# Editing a nanobody against pyridoxamine 5'-phosphate oxidase

The target is pyridoxamine 5'-phosphate oxidase from Tsukamurella: MERFTAGTTVLDRAEATELLGRKDVGRVVIALGGDAEIFPVNYVLGEGCNILFRTGPGSKLASAVVAHEVAFEVDEVGGDQAWSVIVRGPARVRTDSSALSVTDALSLRPFIDDGKYEVVEVLAERVSARGFGRTWS

The starting nanobody, numbered sequentially along its chain, is: EVQLVESGGGLVKPGGSLRLSCAASGFTLSDHINFWFRQAPGKEREFVSAIFPSGSTKYADSVKGRFTISRDNAKNSLYLQMNSLRAEDTAVYYCVTVIRRGRGYRIYWGQGTLVTVSS

Backbone model:
Amino acid sequence: MERFTAGTTVLDRAEATELLGRKDVGRVVIALGGDAEIFPVNYVLGEGCNILFRTGPGSKLASAVVAHEVAFEVDEVGGDQAWSVIVRGPARVRTDSSALSVTDALSLRPFIDDGKYEVVEVLAERVSARGFGRTWS
Amino acid sequence: EVQLVESGGGLVKPGGSLRLSCAASGFTLSDHINFWFRQAPGKEREFVSAIFPSGSTKYADSVKGRFTISRDNAKNSLYLQMNSLRAEDTAVYYCVTVIRRGRGYRIYWGQGTLVTVSS
């Protein structure tokens, strides 16, 4: 019988960055009026651990993220490595052509959408990442 | 390790020319979308040009006809030929590549090279 290494491993920022770059869907979480609002987003990993995604223009999500510190979560639980990454920080709407051109070239889609987009960036002030099961070091 | 290193920036008079270079390592440049972006002092970062794996190109309206993006696959290098330079072209220029990993994409940035257009 092959021995497995089990448990939870705290991952560093370089490891978190690598994991964030492997997926294309995560969840943005904001606290509104004492309730959590959770929005799936198609994203790309930007500078550092910053997260870029598109949402509909004037959307509830775009308006809410600029008013609040947000959490972004992505994970994988069914592969050879199980892991979770949470990025926390402020968010801003990007209007510069550099952010627009990248997200346009990748054809990122909001989950609820038809037409023009706003690009949102989550600034990664705090990053936490954990690996579960299988050897992580 | 993915690295992008720009060079070729400097001081040039209006109407002059410069050629920017970006040496890529740790990946094959031609497999991915490659960009030049720029950021003028006090301004937002903006799109200049892109070249796609197919070899097709795109340009910002403000640089069309004056700038040419190209790629040398043997040297794994990206170039921006800048002609008929104007004062408003003064900026830090960045080499940028978007690399697909698994189902995700990650954006890599060079450190930038300064272009100053001044009489």

All structures and binding outcomes here are computed predictions, with no experimental measurements behind them.

## CDR3 and the target's loop and strand

The first variant changes binder Arg103 to Pro and Tyr105 to Leu, both in CDR3. Arg103 makes a backbone hydrogen bond with target Arg22 and a salt bridge with Asp24, close to the like-charged Lys23. Binder Tyr105 rests against target Val44 and Leu106, and its backbone pairs with Leu45.

This variant is predicted to be a worse binder than the parent sequence, meaning the best design so far. It has no reliable modelled placement, so reasons are inferences. Proline removes a charge and restricts the backbone, but either edit could be responsible.

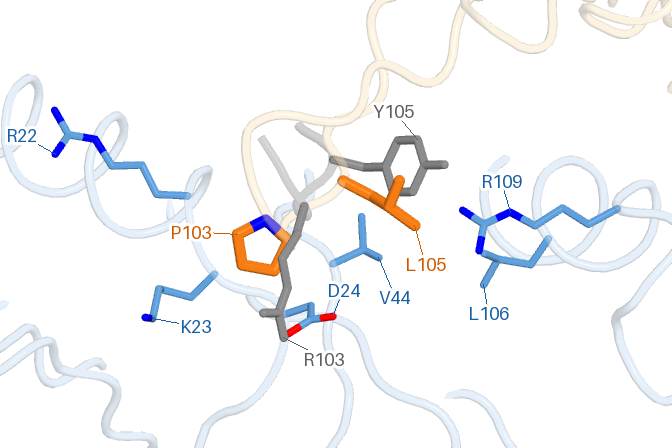
Binder Arg103 to Pro and Tyr105 to Leu near target Arg22, Asp24, Val44 and Leu106, with old side chains gray, new ones orange and target residues blue. Here and below, any dashes link polar atoms that lie close in one sampled model; only those that persist from model to model count as bonds in the text.

Next, binder Arg103, the partner of target Asp24, goes to Tyr alone. Introduce this edit and what you get is a large decline in predicted binding, with no dependable pose. A neutral ring cannot replace the salt bridge, which may matter more than relieving repulsion from target Lys23.

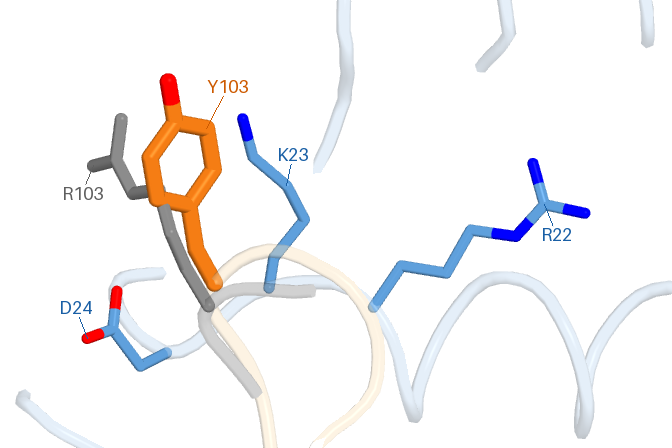
Binder Arg103 to Tyr beside target Arg22, Lys23 and Asp24.

Another variant combines binder Val98 to Trp with Arg106 to Asp. Val98 touches target Leu106, while binder Arg106 pairs with target Glu18 and lies against Leu45. Together the edits sharply decrease computed affinity and leave the binding geometry uncertain. Aspartate could repel Glu18 and tryptophan could be too bulky, but the effects cannot be separated.

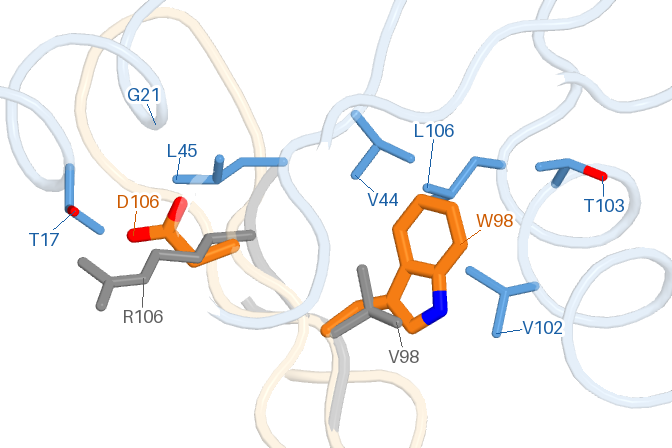
Binder Val98 to Trp and Arg106 to Asp, laid onto the parent pose, near target Val44, Leu45, Val102 and Leu106.

## The helix-facing surface and neighbouring CDR3

Binder Phe35 to Pro comes with Arg103 to Gln. Phe35, in CDR1, sits against Ser101 and Val102 of a target helix, and binder Arg103 holds the target loop at Arg22 and Asp24. With these edits, affinity is expected to fall steeply. No convincing complex emerges. Proline might disturb the nanobody's strand as well as removing a ring, and glutamine gives up the positive charge.

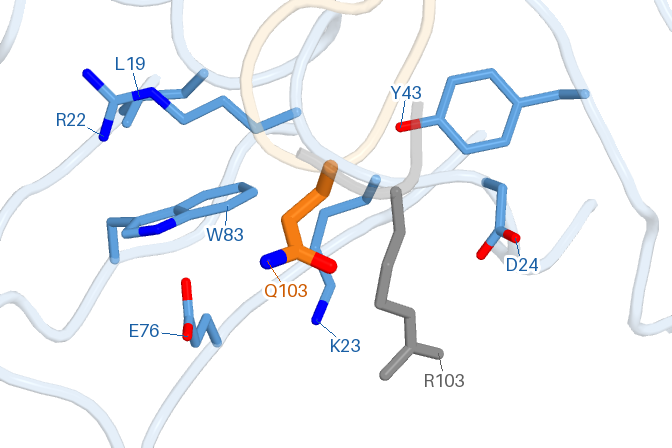
Binder Arg103 to Gln, laid onto the parent pose, with target residues including Arg22, Lys23 and Asp24.

Binder Ile33, which contacts target Ala105 from CDR1, becomes Leu. The variant is modelled as a worse binder than the parent sequence, and its contacts are unresolved. The two side chains are the same size, so shape is the likely issue: leucine branches one carbon farther from the backbone.

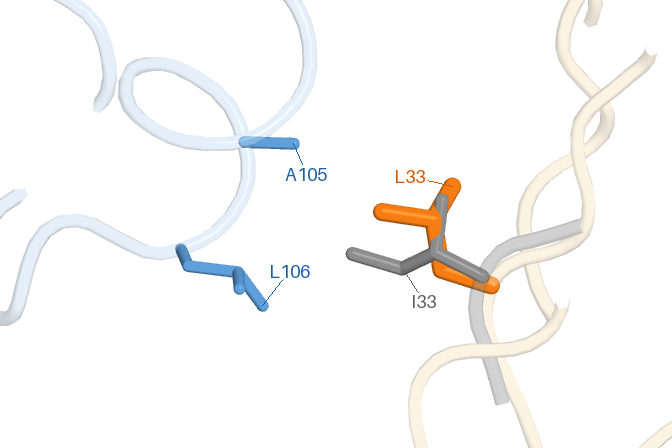
Binder Ile33 to Leu near target Ala105 and Leu106.

Now take binder Arg103 to His with Ile107 to Trp. Arg103 supplies the bridge to target Asp24, while binder Ile107 nestles against target Val44 and Val102 and bonds to Leu45 through its backbone. Make both edits and you get a large drop in predicted binding, without a trustworthy pose. Histidine is mostly neutral, and tryptophan could push the paired backbones apart, so either may contribute.

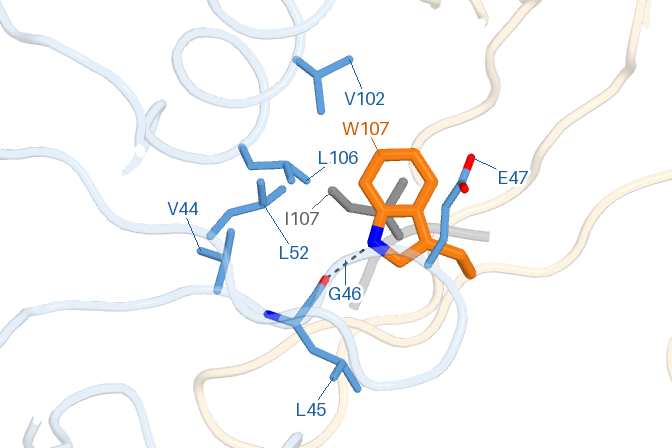
Binder Ile107 to Trp among target residues including Val44, Leu45, Gly46 and Val102.

The next pair is binder Arg101 to Tyr and Tyr105 to Leu. The arginine forms a salt bridge with target Glu18, and the original tyrosine covers target Val44 and Leu106. These edits greatly decrease computed affinity, and the new contacts cannot be read reliably. Both variants containing Leu105 fare badly, but each also removes an arginine, so the leucine cannot be singled out.

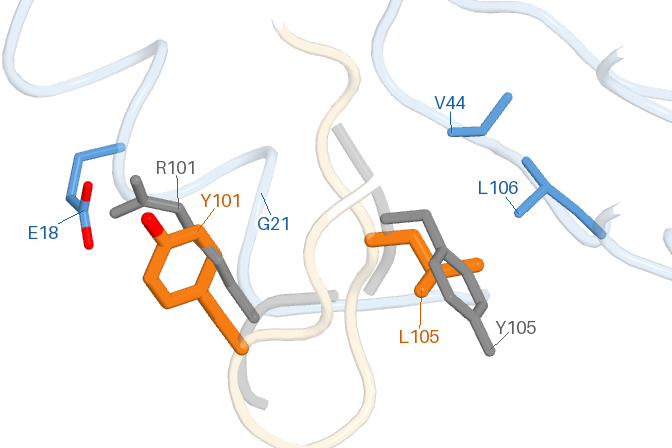
Binder Arg101 to Tyr and Tyr105 to Leu with target Glu18, Gly21, Val44 and Leu106.

## Around target Glu18 and Ala105

Binder Arg106, which meets target Glu18 and Leu45, changes to Lys. In that event, affinity is predicted to decrease sharply, and the nanobody finds no well-defined position. Because lysine keeps the charge, this site probably depends on arginine's reach or on its flat guanidinium group, which can share several hydrogen bonds with a carboxylate.

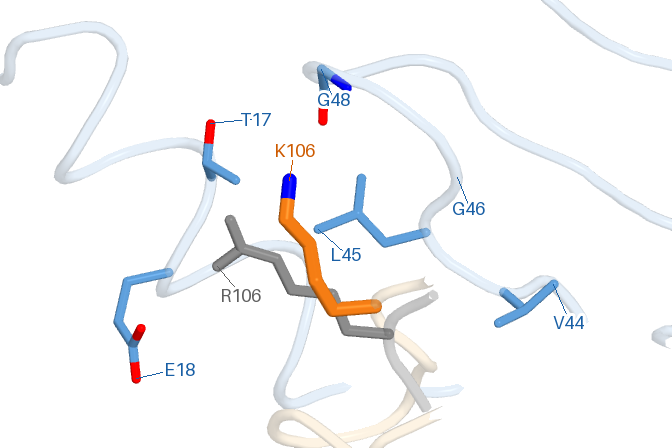
Binder Arg106 to Lys, laid onto the parent pose, near target Thr17, Glu18 and Leu45.

Binder Phe52 to Val is paired with Gly102 to Ala. Phe52, in CDR2, leans on target Ala105, whereas binder Gly102 only grazes target Arg22. This variant is a worse predicted binder than the parent sequence, with an uncertain placement. Valine may fall short of the helix, or alanine may hinder a turn that glycine allows.

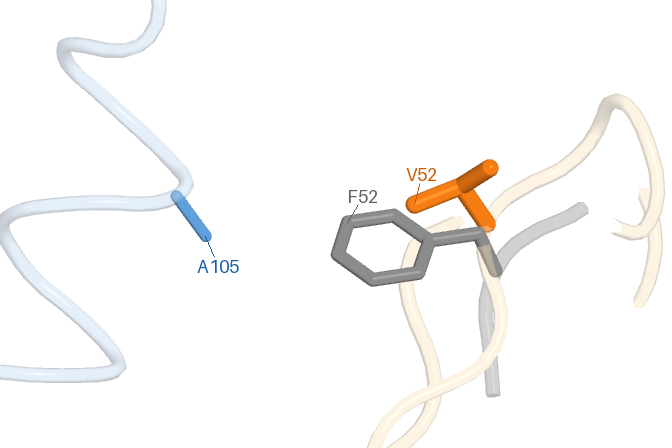
Binder Phe52 to Val beside target Ala105.

Binder Arg101 to Ser alters one partner of target Glu18 on its own. Introduce it and what you get is a decline in predicted binding, again without a reliable pose. Serine is short and neutral, so weaker attraction to Glu18 is a plausible cause. The penalty is smaller than for lysine at binder position 106, suggesting that Arg106 is the more important partner.

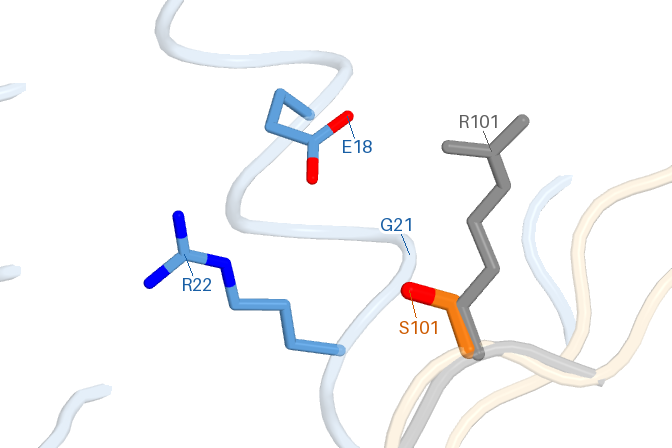
Binder Arg101 to Ser near target Glu18, Gly21 and Arg22.

## The patch at target Val44 and Leu106 and its surroundings

The next variant changes binder Ile33 to Val and Tyr105 to Asn. The isoleucine contacts target Ala105, and the tyrosine lies over target Val44 and Leu106. Within the binder, these edits greatly increase predicted affinity, and both are carried forward into the parent sequence.

Val33 now only brushes target Ala105. Binder Asn105 keeps the contacts with target Val44 and Leu106 and the backbone bond to Leu45. Elsewhere, binder Arg103 settles against target Asp24, while binder Arg101 loses its bridge to Glu18. Smaller side chains may let the nanobody seat better, with valine retaining the branching near the backbone that leucine lacks. Still, the contacts do not fully explain the gain, and neither edit can take the credit alone.

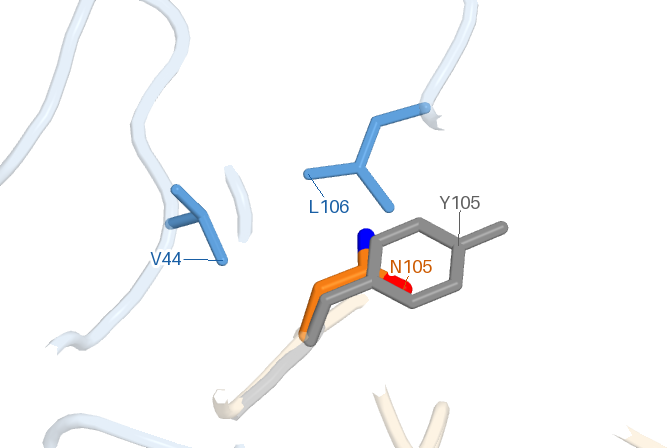
Binder Tyr105 to Asn against target Val44 and Leu106.

From this new parent sequence, binder Gly102 goes to Tyr and Asn105 to Val. The glycine skims target Arg22, and the asparagine sits on target Val44 and Leu106. With both edits, affinity is expected to drop a long way, and no clear binding mode remains. Valine looks suited to a hydrophobic patch, but its branching may fit poorly here, or the tyrosine may distort the loop.

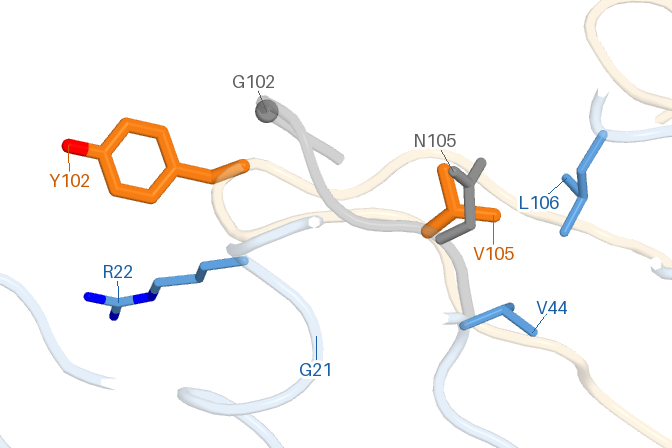
Binder Gly102 to Tyr and Asn105 to Val, laid onto the parent pose, with target Gly21, Arg22, Val44 and Leu106.

Binder Arg106, now the only residue bridging to target Glu18, becomes Tyr. The variant is computed to be a far worse binder than the parent sequence, with no secure pose to inspect. A ring might still lie against target Leu45, but it cannot supply the ion pair.

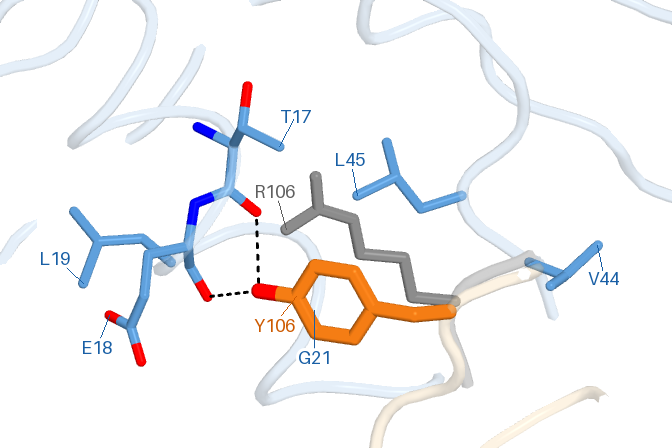
Binder Arg106 to Tyr near target Thr17, Glu18 and Leu45.

Binder Asn105 to Trp changes only the residue facing target Val44 and Leu106. Make this edit and you get a large loss of predicted binding and an unresolved interface. Since the earlier gain comes with tyrosine's removal, a reasonable inference is that room is limited, and a large ring interferes with backbone pairing to target Leu45.

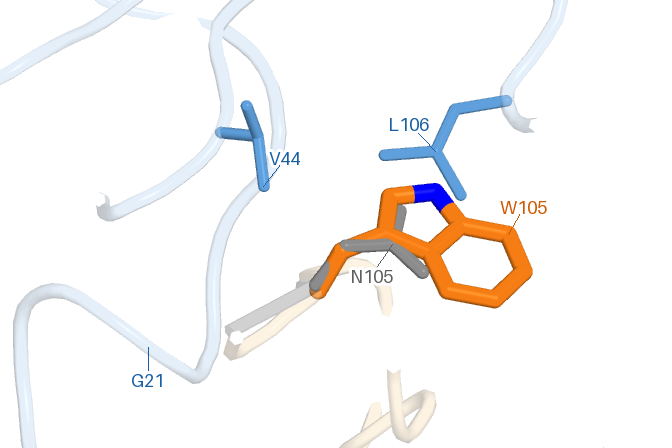
Binder Asn105 to Trp with target Gly21, Val44 and Leu106.

Binder Arg106 to Leu puts a purely hydrophobic side chain where arginine meets target Glu18 and Leu45. The edit strongly decreases modelled affinity, and no reliable pose results. Lysine, tyrosine and leucine each fare badly as single edits, so the site seems to need arginine's charge and shape together.

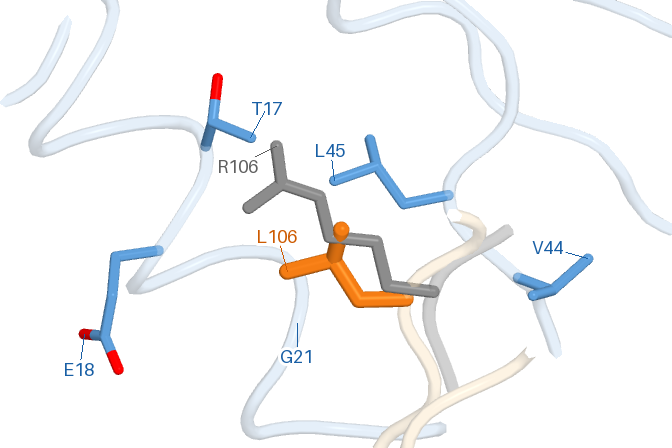
Binder Arg106 to Leu near target Glu18, Val44 and Leu45.

## CDR1 and the CDR3 turn

Binder Phe35, which rests on target Ser101 and Val102, becomes Tyr. With that added hydroxyl, affinity is predicted to decrease greatly. Tyr35 keeps the contact with Val102 but loses Ser101. Binder Arg101 regains its bridge to target Glu18, while binder Arg103 loses its close packing with Asp24. The hydroxyl may be hard to accommodate against the helix, shifting the nanobody in a way the restored bridge does not repay.

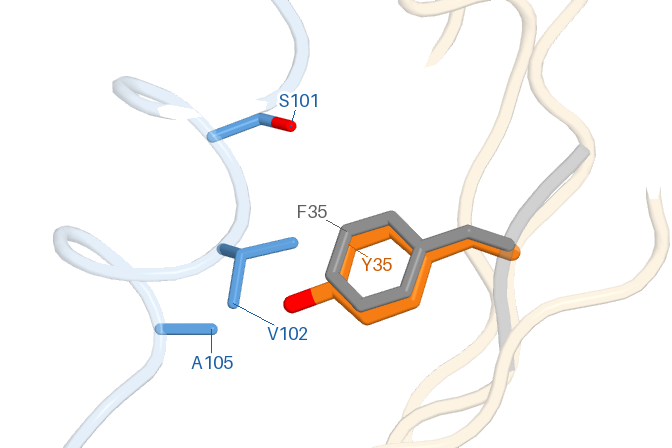
Binder Phe35 to Tyr beside target Ser101, Val102 and Ala105.

Binder His32, a CDR1 residue with no consistent target contact, changes to Phe. This variant is predicted to be a better binder than the parent sequence, and the edit is carried forward. Phe32 makes no lasting contact either, so the interface does not explain the result. It might help by steadying the nanobody's own loops.

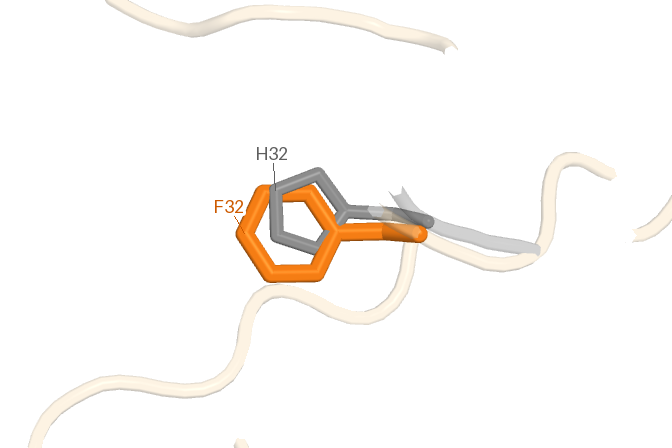
Binder His32 to Phe, with no target residue close enough to be drawn.

Binder Gly104, whose backbone hydrogen bonds to that of target Arg22, becomes Glu. Introduce this edit and the result is a large decline in predicted binding. Glu104 makes only glancing contact with target Gly21, and binder Arg103 loses its backbone bond to Arg22 along with its packing and salt bridge at Asp24. Binder Val98 gains contact with target Val102, and binder Arg100 bonds to the backbones of target Asp24 and Tyr43. Glycine probably permits a close turn that glutamate disrupts, and the replacement contacts appear not to compensate.

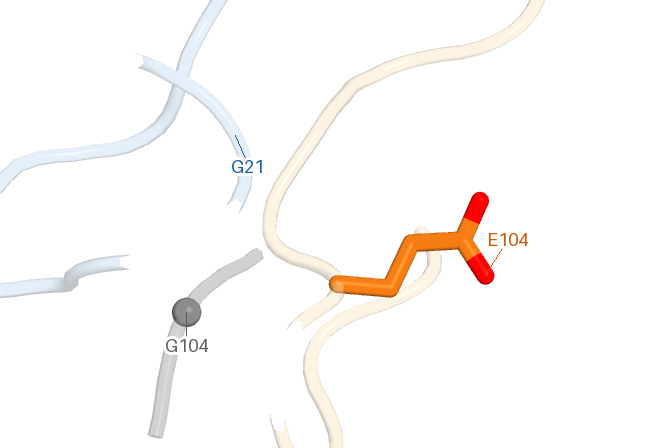
Binder Gly104 to Glu near target Gly21, with the old binder laid onto the new pose.

## The whole interface

The best design carries His32 to Phe, Ile33 to Val and Tyr105 to Asn. It is predicted to bind far better than the starting nanobody, although its interface is modelled with only moderate confidence.

Its sequence is: EVQLVESGGGLVKPGGSLRLSCAASGFTLSDFVNFWFRQAPGKEREFVSAIFPSGSTKYADSVKGRFTISRDNAKNSLYLQMNSLRAEDTAVYYCVTVIRRGRGNRIYWGQGTLVTVSS

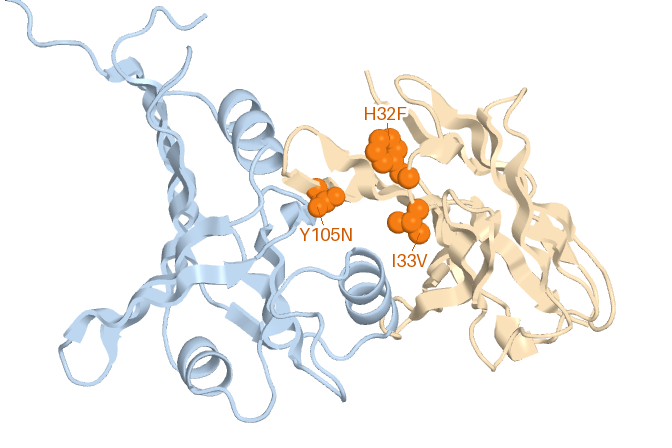
The final complex, with the target pale blue, the binder pale orange and side chains that differ from the start as orange spheres.

The predictions favor a CDR3 that pairs its backbone with the target's, through binder positions 103 and 104 at target Arg22 and binder positions 105 and 107 at target Leu45. Along that stretch they favor arginine at 103 for target Asp24, glycine at 104, a compact asparagine at 105 and arginine at 106 for target Glu18. Binder Ile107 and Val98 supply medium-sized hydrophobic contacts, though neither is tested alone.

Against the target's helical stretch from Ser97 to Ala105, the model places binder Phe35, Phe37, Phe47 and Phe52, with an unsubstituted ring preferred at 35. Binder Arg45 and Trp109 meet target Glu47, but like the two framework phenylalanines they are never edited. In CDR1, the predictions also favor Phe32, and Val33 when it accompanies Asn105.

They disfavor replacing binder Arg103 or Arg106, even with lysine at 106, as well as putting glutamate at 104, a hydroxyl on the ring at 35 or tryptophan at 105. Near this target's hydrophobic patch, preserving a close backbone fit looks more promising than adding bulk.